Designing an antibody Fv against a Crp/Fnr family regulator

The target is a Crp/Fnr family transcriptional regulator from Bacteroidota, possibly just one domain of it. The site is mostly helical, with adjoining loops and strands, and mixes hydrophobic and charged side chains. All the structures and binding effects here come from computation, and none has been measured.

Target sequence: MIKSEGSATGADIDQLCALFDRFHPTGKLVRQHLARHVELLSVPKGSLLLRSGTLCTHIYFIKSGLLRGFITEGERDITTWFTVEGEIVAAISSFILQKPTIENIQAVEDCTLLAIAYKDLDELYLKYPSFNITGRKIAELYYTLAENRSFIIRLQKAENKYALFLQHYGHLANRVSQKNIASFLGIATETLSRVRRKASGR

Starting Fv: VH: QVQLQESGPGLVKPSETLSLTCAVSGYPIKLLDILGWIRQPPGKGLEWIGSIIAGDITYYNPSLKSRVTISVDTSKNQFSLKLSSVTAADTAVYYCAGDILLESELVNWGQGTLVTVSS VL: QSVLTQPPSVSAAPGQKVTISCSGSSSNSGDRSISWYQQLPGTAPKKLIYDDSKRPSGIPDRFSGSKSGTSATLGITGLQTGDEADYYCGTVDDDLTVVFGGGTKLEIK

A model of the two together, with the target as the first chain:
Amino acid sequence: MIKSEGSATGADIDQLCALFDRFHPTGKLVRQHLARHVELLSVPKGSLLLRSGTLCTHIYFIKSGLLRGFITEGERDITTWFTVEGEIVAAISSFILQKPTIENIQAVEDCTLLAIAYKDLDELYLKYPSFNITGRKIAELYYTLAENRSFIIRLQKAENKYALFLQHYGHLANRVSQKNIASFLGIATETLSRVRRKASGR
Amino acid sequence: QVQLQESGPGLVKPSETLSLTCAVSGYPIKLLDILGWIRQPPGKGLEWIGSIIAGDITYYNPSLKSRVTISVDTSKNQFSLKLSSVTAADTAVYYCAGDILLESELVNWGQGTLVTVSS
Amino acid sequence: QSVLTQPPSVSAAPGQKVTISCSGSSSNSGDRSISWYQQLPGTAPKKLIYDDSKRPSGIPDRFSGSKSGTSATLGITGLQTGDEADYYCGTVDDDLTVVFGGGTKLEIK
Repeated sequence: MIKSEGSATGADIDQLCALFDRFHPTGKLVRQHLARHVELLSVPKGSLLLRSGTLCTHIYFIKSGLLRGFITEGERDITTWFTVEGEIVAAISSFILQKPTIENIQAVEDCTLLAIAYKDLDELYLKYPSFNITGRKIAELYYTLAENRSFIIRLQKAENKYALFLQHYGHLANRVSQKNIASFLGIATETLSRVRRKASGR
Repeated sequence: QVQLQESGPGLVKPSETLSLTCAVSGYPIKLLDILGWIRQPPGKGLEWIGSIIAGDITYYNPSLKSRVTISVDTSKNQFSLKLSSVTAADTAVYYCAGDILLESELVNWGQGTLVTVSS
Repeated sequence: QSVLTQPPSVSAAPGQKVTISCSGSSSNSGDRSISWYQQLPGTAPKKLIYDDSKRPSGIPDRFSGSKSGTSATLGITGLQTGDEADYYCGTVDDDLTVVFGGGTKLEIK
């Protein structure tokens, strides 16, 4: 299973700071805090990073690999999101509210993650007020993406759903199963197969 | 191997809009990637035009801000520059580049394309 | 409002060492990361140094960077004729504005 590899390396922390610097300049004290608290994790393909009914205690940056979120309804596995290397991920309502999640988070590929606990991230916001600018801009961005996912799900025609999926997720389309794509789009696997063949210009 | 390639008209008339596209190959543009445009007038130094986080957050050089639009099309793995109301002062080599905030190891630049503003 | 000042030119003989300075405005934090770029004639700039002193993969260790306060320095040892180029420093302002220095022409005599 999931293995803690210990503290993140200096290169890993540089990568996180480069990410944060895209939103607001990161100071050296923030960097030092991250270096003390960020952990490196290995998550094997197929493993659950987070199980439904548990608390999401950490937020993650994906160094490599692909994660999906899903919920279950009876026997149905309903894929709710995909996230790849270079992105930030959590079961966000559980992480923010510190309440049990309804989501599962699964490694679709072997993943290497950088993780920081809620408490240690909250300390950054309290100690370094300018880091709240970074947090706000990141949250606003991911909020708009959640809204866009809602639009994709609400479209009626499978062709339009798949076209918009390729527009937003084309970079990962060949890294996930047809079953999970169909689940994400809310269409039958057979419908996706027909739409996908038509879209490839057979 | 990641490559960036500028394309667009090499000649633009004054008062018109300069429009360039940067095609990215070997690397799919991801949500939090930052991409940018830099120009260099002949014989002069580098001038940053603007940057975009692919999730549609933009930063522009204040001196150009009123005339600049940068956008991303992740489905085509491309990003673009539009500079309106051009004059001869906008004649330059235009470069696209990835991760231009200067704090990371990876800044890939295109080869550059000369855009001349002339009647 | 950040301004990065570089000398217009420097020169040195093959095999020697040269340094190129990059001075920032005192009105901004001196804690900003500095990058350095080499532009060979007729080519796009190439990053030599990032985060003050780090080298991207493939950049030889005879290129070095350092920073003290608002002043940064690019060092080049073992000068070769192929090092004749323009060199730029760059940084990011508090407003996430990217700023380049005016450039320094290195001549190998």

Numbering runs sequentially along each chain rather than by an antibody scheme. Binder residues are marked VH or VL, and all others belong to the target. At the start, CDR-H1 and CDR-H2 lie against Leu19, Arg22, Phe23, Glu85, Glu87, Leu141, Tyr142 and Leu145, while CDR-L3 covers Phe23 to Pro25. Each design modifies the running best and is compared with it.

The first design is VH L101H, and predicted binding is about the same. In this pose neither leucine nor histidine at this CDR-H3 position makes steady contact with the target. VL Asp51 and VL Asp52 gain salt bridges to Lys28, with no evident benefit. The starting Fv remains the running best.

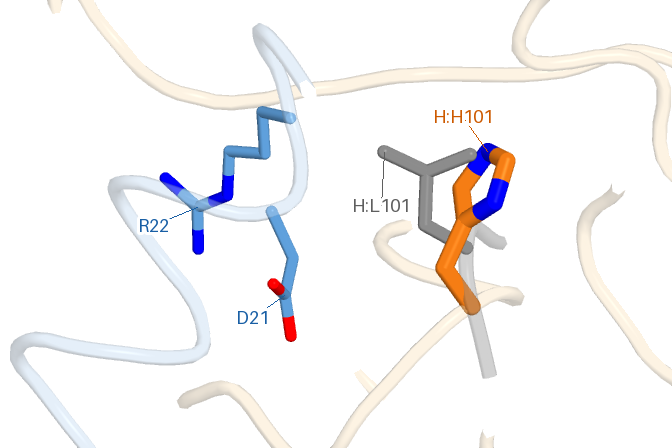
VH L101H near Asp21 and Arg22, with the old side chain gray, the new one orange and target residues blue. Here and below, any dashes link polar atoms that lie close in one sampled model; the text goes by what most predictions agree on, which may be fewer bonds.

With VH L32S, predicted binding is much weaker. VH Leu32, in CDR-H1, rests against Leu19 and hydrogen-bonds to Arg22 through its backbone. The serine version cannot be placed reliably on the target, probably because a small polar side chain leaves that hydrophobic surface uncovered. It is dropped.

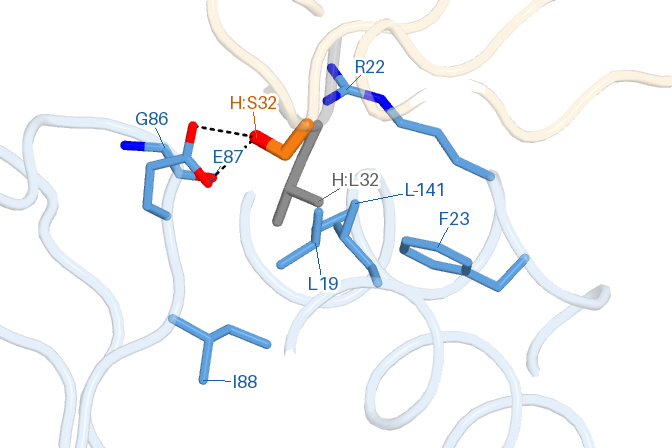
VH L32S with Leu19, Arg22, Phe23 and Leu141.

VH L32M + VH I34L gives stronger predicted binding. VH Met32 keeps the Leu19 contact and the backbone bond to Arg22, and also reaches Phe23, Leu141 and Tyr142. VH Leu34 lies against Arg22, as the isoleucine does. Long, flexible methionine plausibly fills the hydrophobic patch more completely, although the two replacements cannot be credited separately. Both go into the running best.

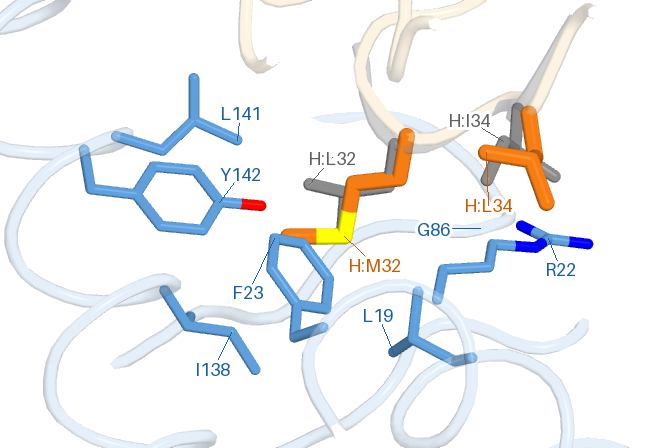
VH L32M + VH I34L with Leu19, Arg22, Phe23, Leu141 and Tyr142.

Next is VH L31Y + VL L96W, for which predicted binding is far weaker. VH Leu31 sits against Glu87, Leu141, Tyr142 and Leu145, and VL Leu96 in CDR-L3 covers Phe23, His24 and Pro25. With the aromatics, no dependable pose emerges. Either ring may be too bulky for its place, and neither is kept.

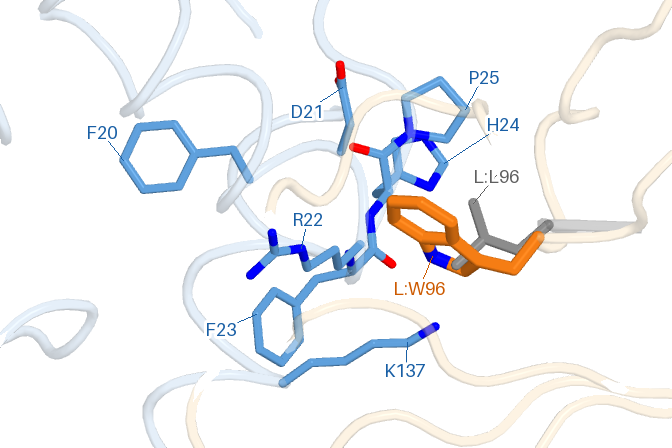
VL L96W laid onto the earlier pose, near Phe23, His24 and Pro25.

Predicted binding is stronger with VH I100L. The isoleucine in CDR-H3 has no steady target contact, and the leucine only grazes Arg22, so the contacts do not explain the gain. Moving the side-chain branch away from the backbone may let the loop settle differently. The running best now carries VH Met32, VH Leu34 and VH Leu100.

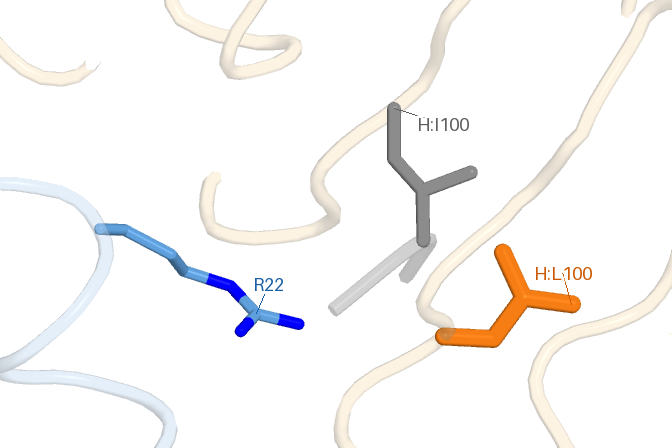
VH I100L beside Arg22, with the old binder laid onto the new pose.

VH L102T + VL L96N leaves predicted binding essentially unchanged. VH Leu102 touches Glu85 and Gly86, of which threonine retains Glu85. VL Leu96 leans on Phe23 and Pro25, whereas asparagine only brushes Asp21 through Pro25 and Lys137. Elsewhere, VL Asp52 gains a salt bridge to Lys28, and VH Lys30 is no longer near the like-charged Arg175. Both positions seem to tolerate smaller polar residues, unless those shifts mask a cost. The pair is not adopted.

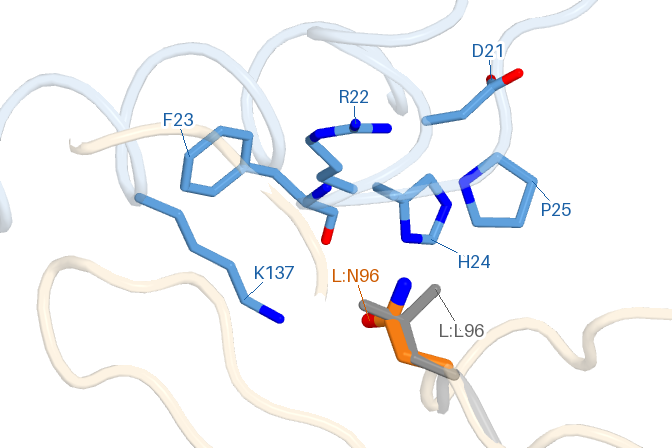
VL L96N with Asp21, Arg22, Phe23, His24, Pro25 and Lys137.

For VH M32R, predicted binding is much weaker. Methionine nestles among Leu19, Phe23, Leu141 and Tyr142, while arginine yields no trustworthy placement. Arginine has the reach, but burying its charge there is probably costly. Together with the serine result, this suggests the position needs a nonpolar side chain. Methionine stays.

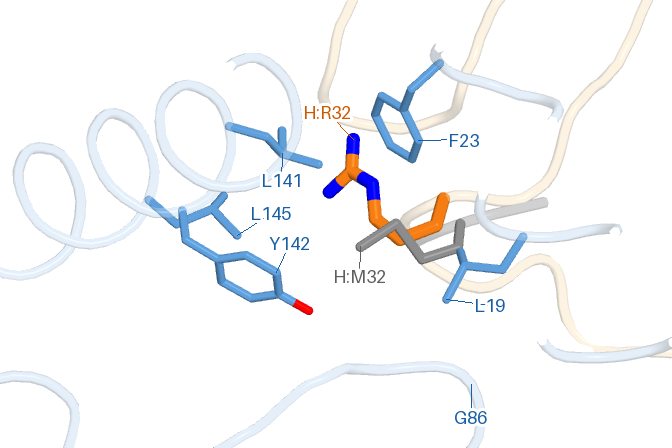
VH M32R laid onto the earlier pose, among Leu19, Phe23, Leu141 and Tyr142.

VH L31F + VH D99L makes predicted binding far weaker. VH Phe31 keeps Glu87 and Leu145 but trades Tyr142 for Leu141. In CDR-H3, VH Leu99 retains the backbone hydrogen bond to Arg22 but cannot form the aspartate's salt bridge. CDR-H2 changes too: VH Ala54 meets Leu141, VH Ile53 leaves Phe23, and VH Tyr59 loses its bond to the Arg22 backbone. The ring, the missing charge or both could be responsible, and both replacements are discarded.

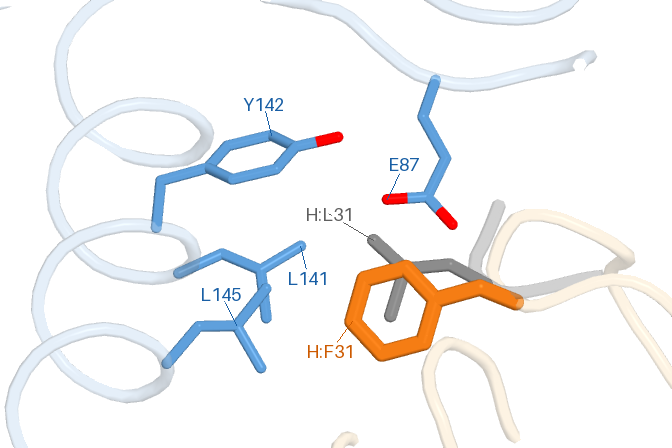
VH L31F with Glu87, Leu141, Tyr142 and Leu145.

With VH L34G + VH G55D, predicted binding is much weaker. VH Leu34 normally lies against Arg22, and VH Gly55 in CDR-H2 just skims Leu141. The variant has no convincing pose. Glycine removes the side chain supporting Arg22, and aspartate brings charge toward a hydrophobic residue, so either is a plausible cause. Neither carries forward.

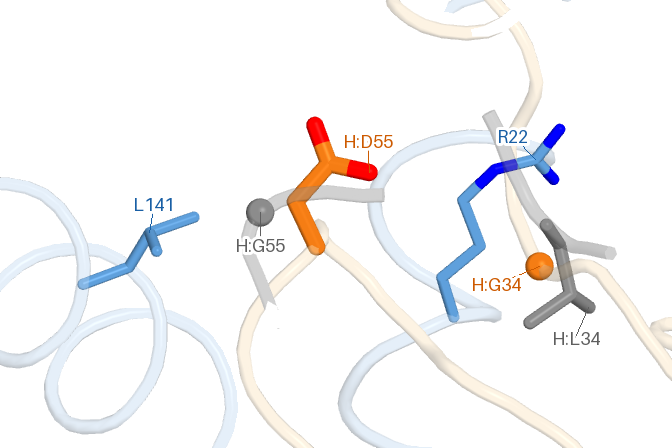
VH L34G + VH G55D laid onto the earlier pose, near Arg22 and Leu141.

VH D99T gives weaker predicted binding. Threonine preserves the backbone hydrogen bond to Arg22 but loses the salt bridge. Since this replacement comes alone, it is more direct evidence that the negative charge matters, and it fits the earlier result with leucine here. Aspartate is retained.

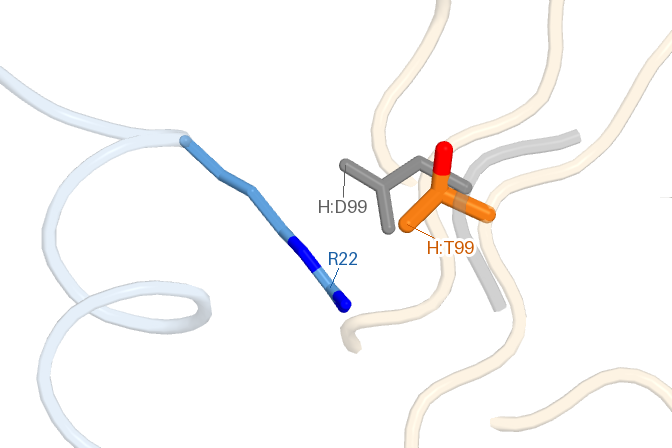
VH D99T beside Arg22.

Predicted binding holds level with VH S104A + VL D94L. Neither serine nor alanine at the CDR-H3 position engages the target steadily. In CDR-L3, VL Asp94 lightly touches His24 and Pro25, and leucine settles against Pro25. Meanwhile, framework residue VH Thr74 loses its hydrogen bond to the Gln167 backbone. These changes may cancel or simply matter little, and the running best stands.

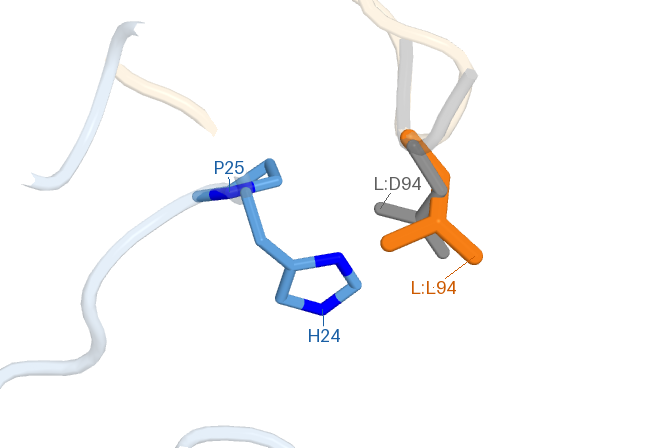
VL D94L with His24 and Pro25.

VH L101M + VH L102Q makes no real difference to predicted binding. Unlike in the starting pose, VH Leu101 now lies against Gln15, Leu19, Phe61 and Gly86, with a backbone hydrogen bond to Gln15. Methionine keeps that bond and most of the packing, exchanging Gln15 for Arg22, so it looks like an equivalent hydrophobic filler. VH Gln102, like threonine earlier, holds Glu85 and gives up Gly86. Both leucines stay.

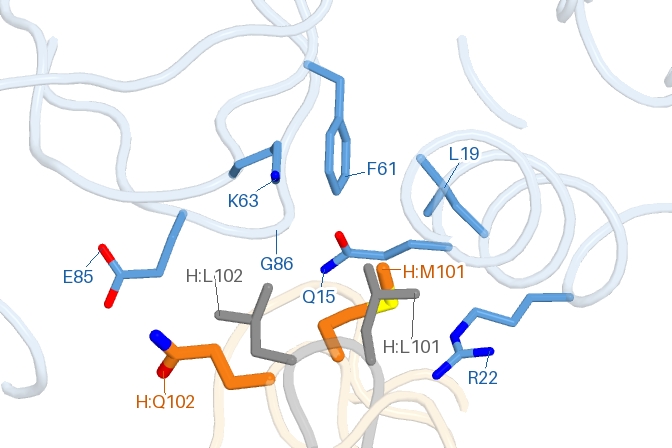
VH L101M + VH L102Q with Gln15, Leu19, Arg22, Phe61, Glu85 and Gly86.

On its own, VL D94L leads to weaker predicted binding. This time leucine only skims His24 and Pro25, just as aspartate does, and VH Leu101 loses contact with Gly86. The contacts do not clearly explain why this differs from the pairing with VH S104A, but neither design shows an advantage for leucine. It is left out.

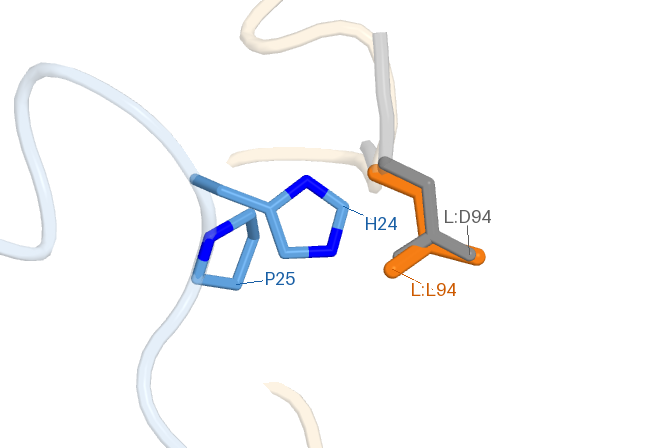
VL D94L with His24 and Pro25.

Predicted binding is far weaker with VH L34A. Alanine still touches Arg22, but VH Asp99 loses its backbone bond to that arginine, and VH Leu101 comes away from Leu19 and Phe61. The larger side chain probably braces CDR-H3 as well as meeting the target, which would also fit the glycine design. Leucine remains.

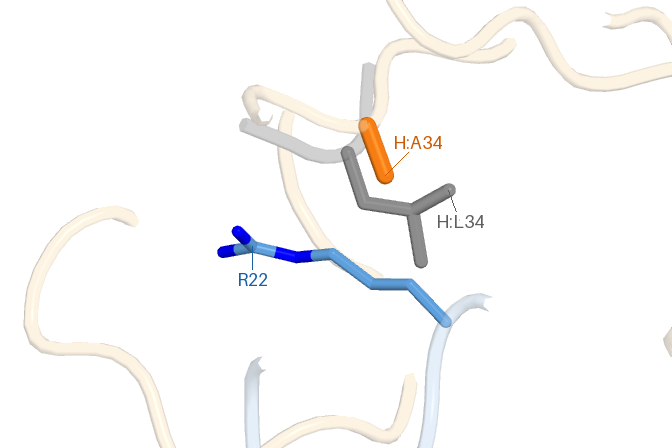
VH L34A beside Arg22.

VH L31H + VH G55L results in much weaker predicted binding. VH Leu31 contacts Glu87, Tyr142 and Leu145, VH Gly55 sits at the edge of Leu141, and the variant finds no reliable pose. Histidine may fit poorly, or leucine may crowd a spot suited to glycine. Every replacement tried at these two positions comes paired with another, so the cause stays open. Neither is kept.

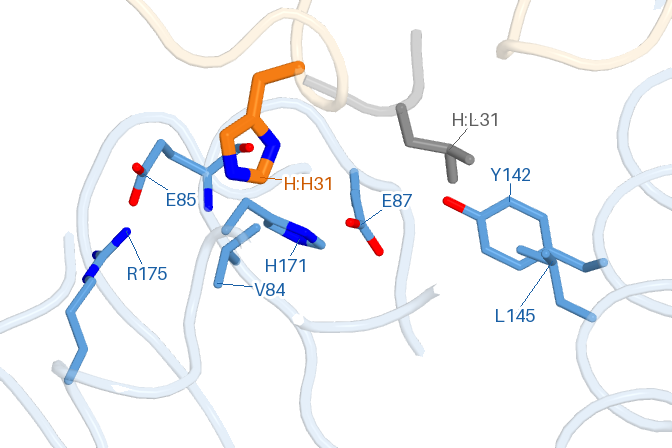
VH L31H laid onto the earlier pose, near Glu87, Tyr142 and Leu145.

The best design overall is the starting Fv with VH L32M + VH I34L + VH I100L. Its predicted binding is much stronger than at the start, and its interface is modelled with confidence.

Final Fv: VH: QVQLQESGPGLVKPSETLSLTCAVSGYPIKLMDLLGWIRQPPGKGLEWIGSIIAGDITYYNPSLKSRVTISVDTSKNQFSLKLSSVTAADTAVYYCAGDLLLESELVNWGQGTLVTVSS VL: QSVLTQPPSVSAAPGQKVTISCSGSSSNSGDRSISWYQQLPGTAPKKLIYDDSKRPSGIPDRFSGSKSGTSATLGITGLQTGDEADYYCGTVDDDLTVVFGGGTKLEIK

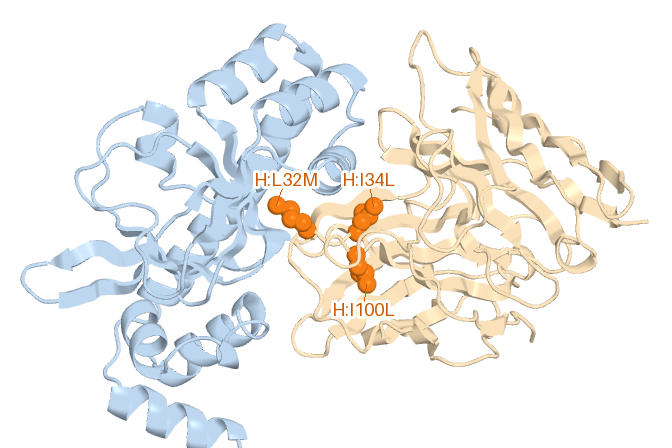
The final complex, with the target pale blue, the binder pale orange and side chains that differ from the start as orange spheres.

The predictions favor a binder that fills the hydrophobic patch of Leu19, Phe23, Leu141 and Tyr142 while surrounding Arg22. That means a long nonpolar side chain such as methionine at VH 32, a sizeable aliphatic one such as leucine at VH 34, and aspartate at VH 99 for the salt bridge. Leucine is preferred to isoleucine at VH 100, for unclear reasons, and leucine or methionine suits VH 101 beside Leu19 and Phe61. VH Lys30, VH Ile53, VH Ile57, VH Tyr59 and VL Lys54 also contribute modelled contacts, though none is varied here. VH 102 and VL 96 appear to accept polar residues.

The predictions argue against a small polar or charged residue at VH 32, shrinking VH 34, removing the charge at VH 99, and leucine alone at VL 94. On the less certain evidence of paired replacements, they also favor keeping VH Leu31 and VH Gly55, and avoiding rings at VH 31 and VL 96.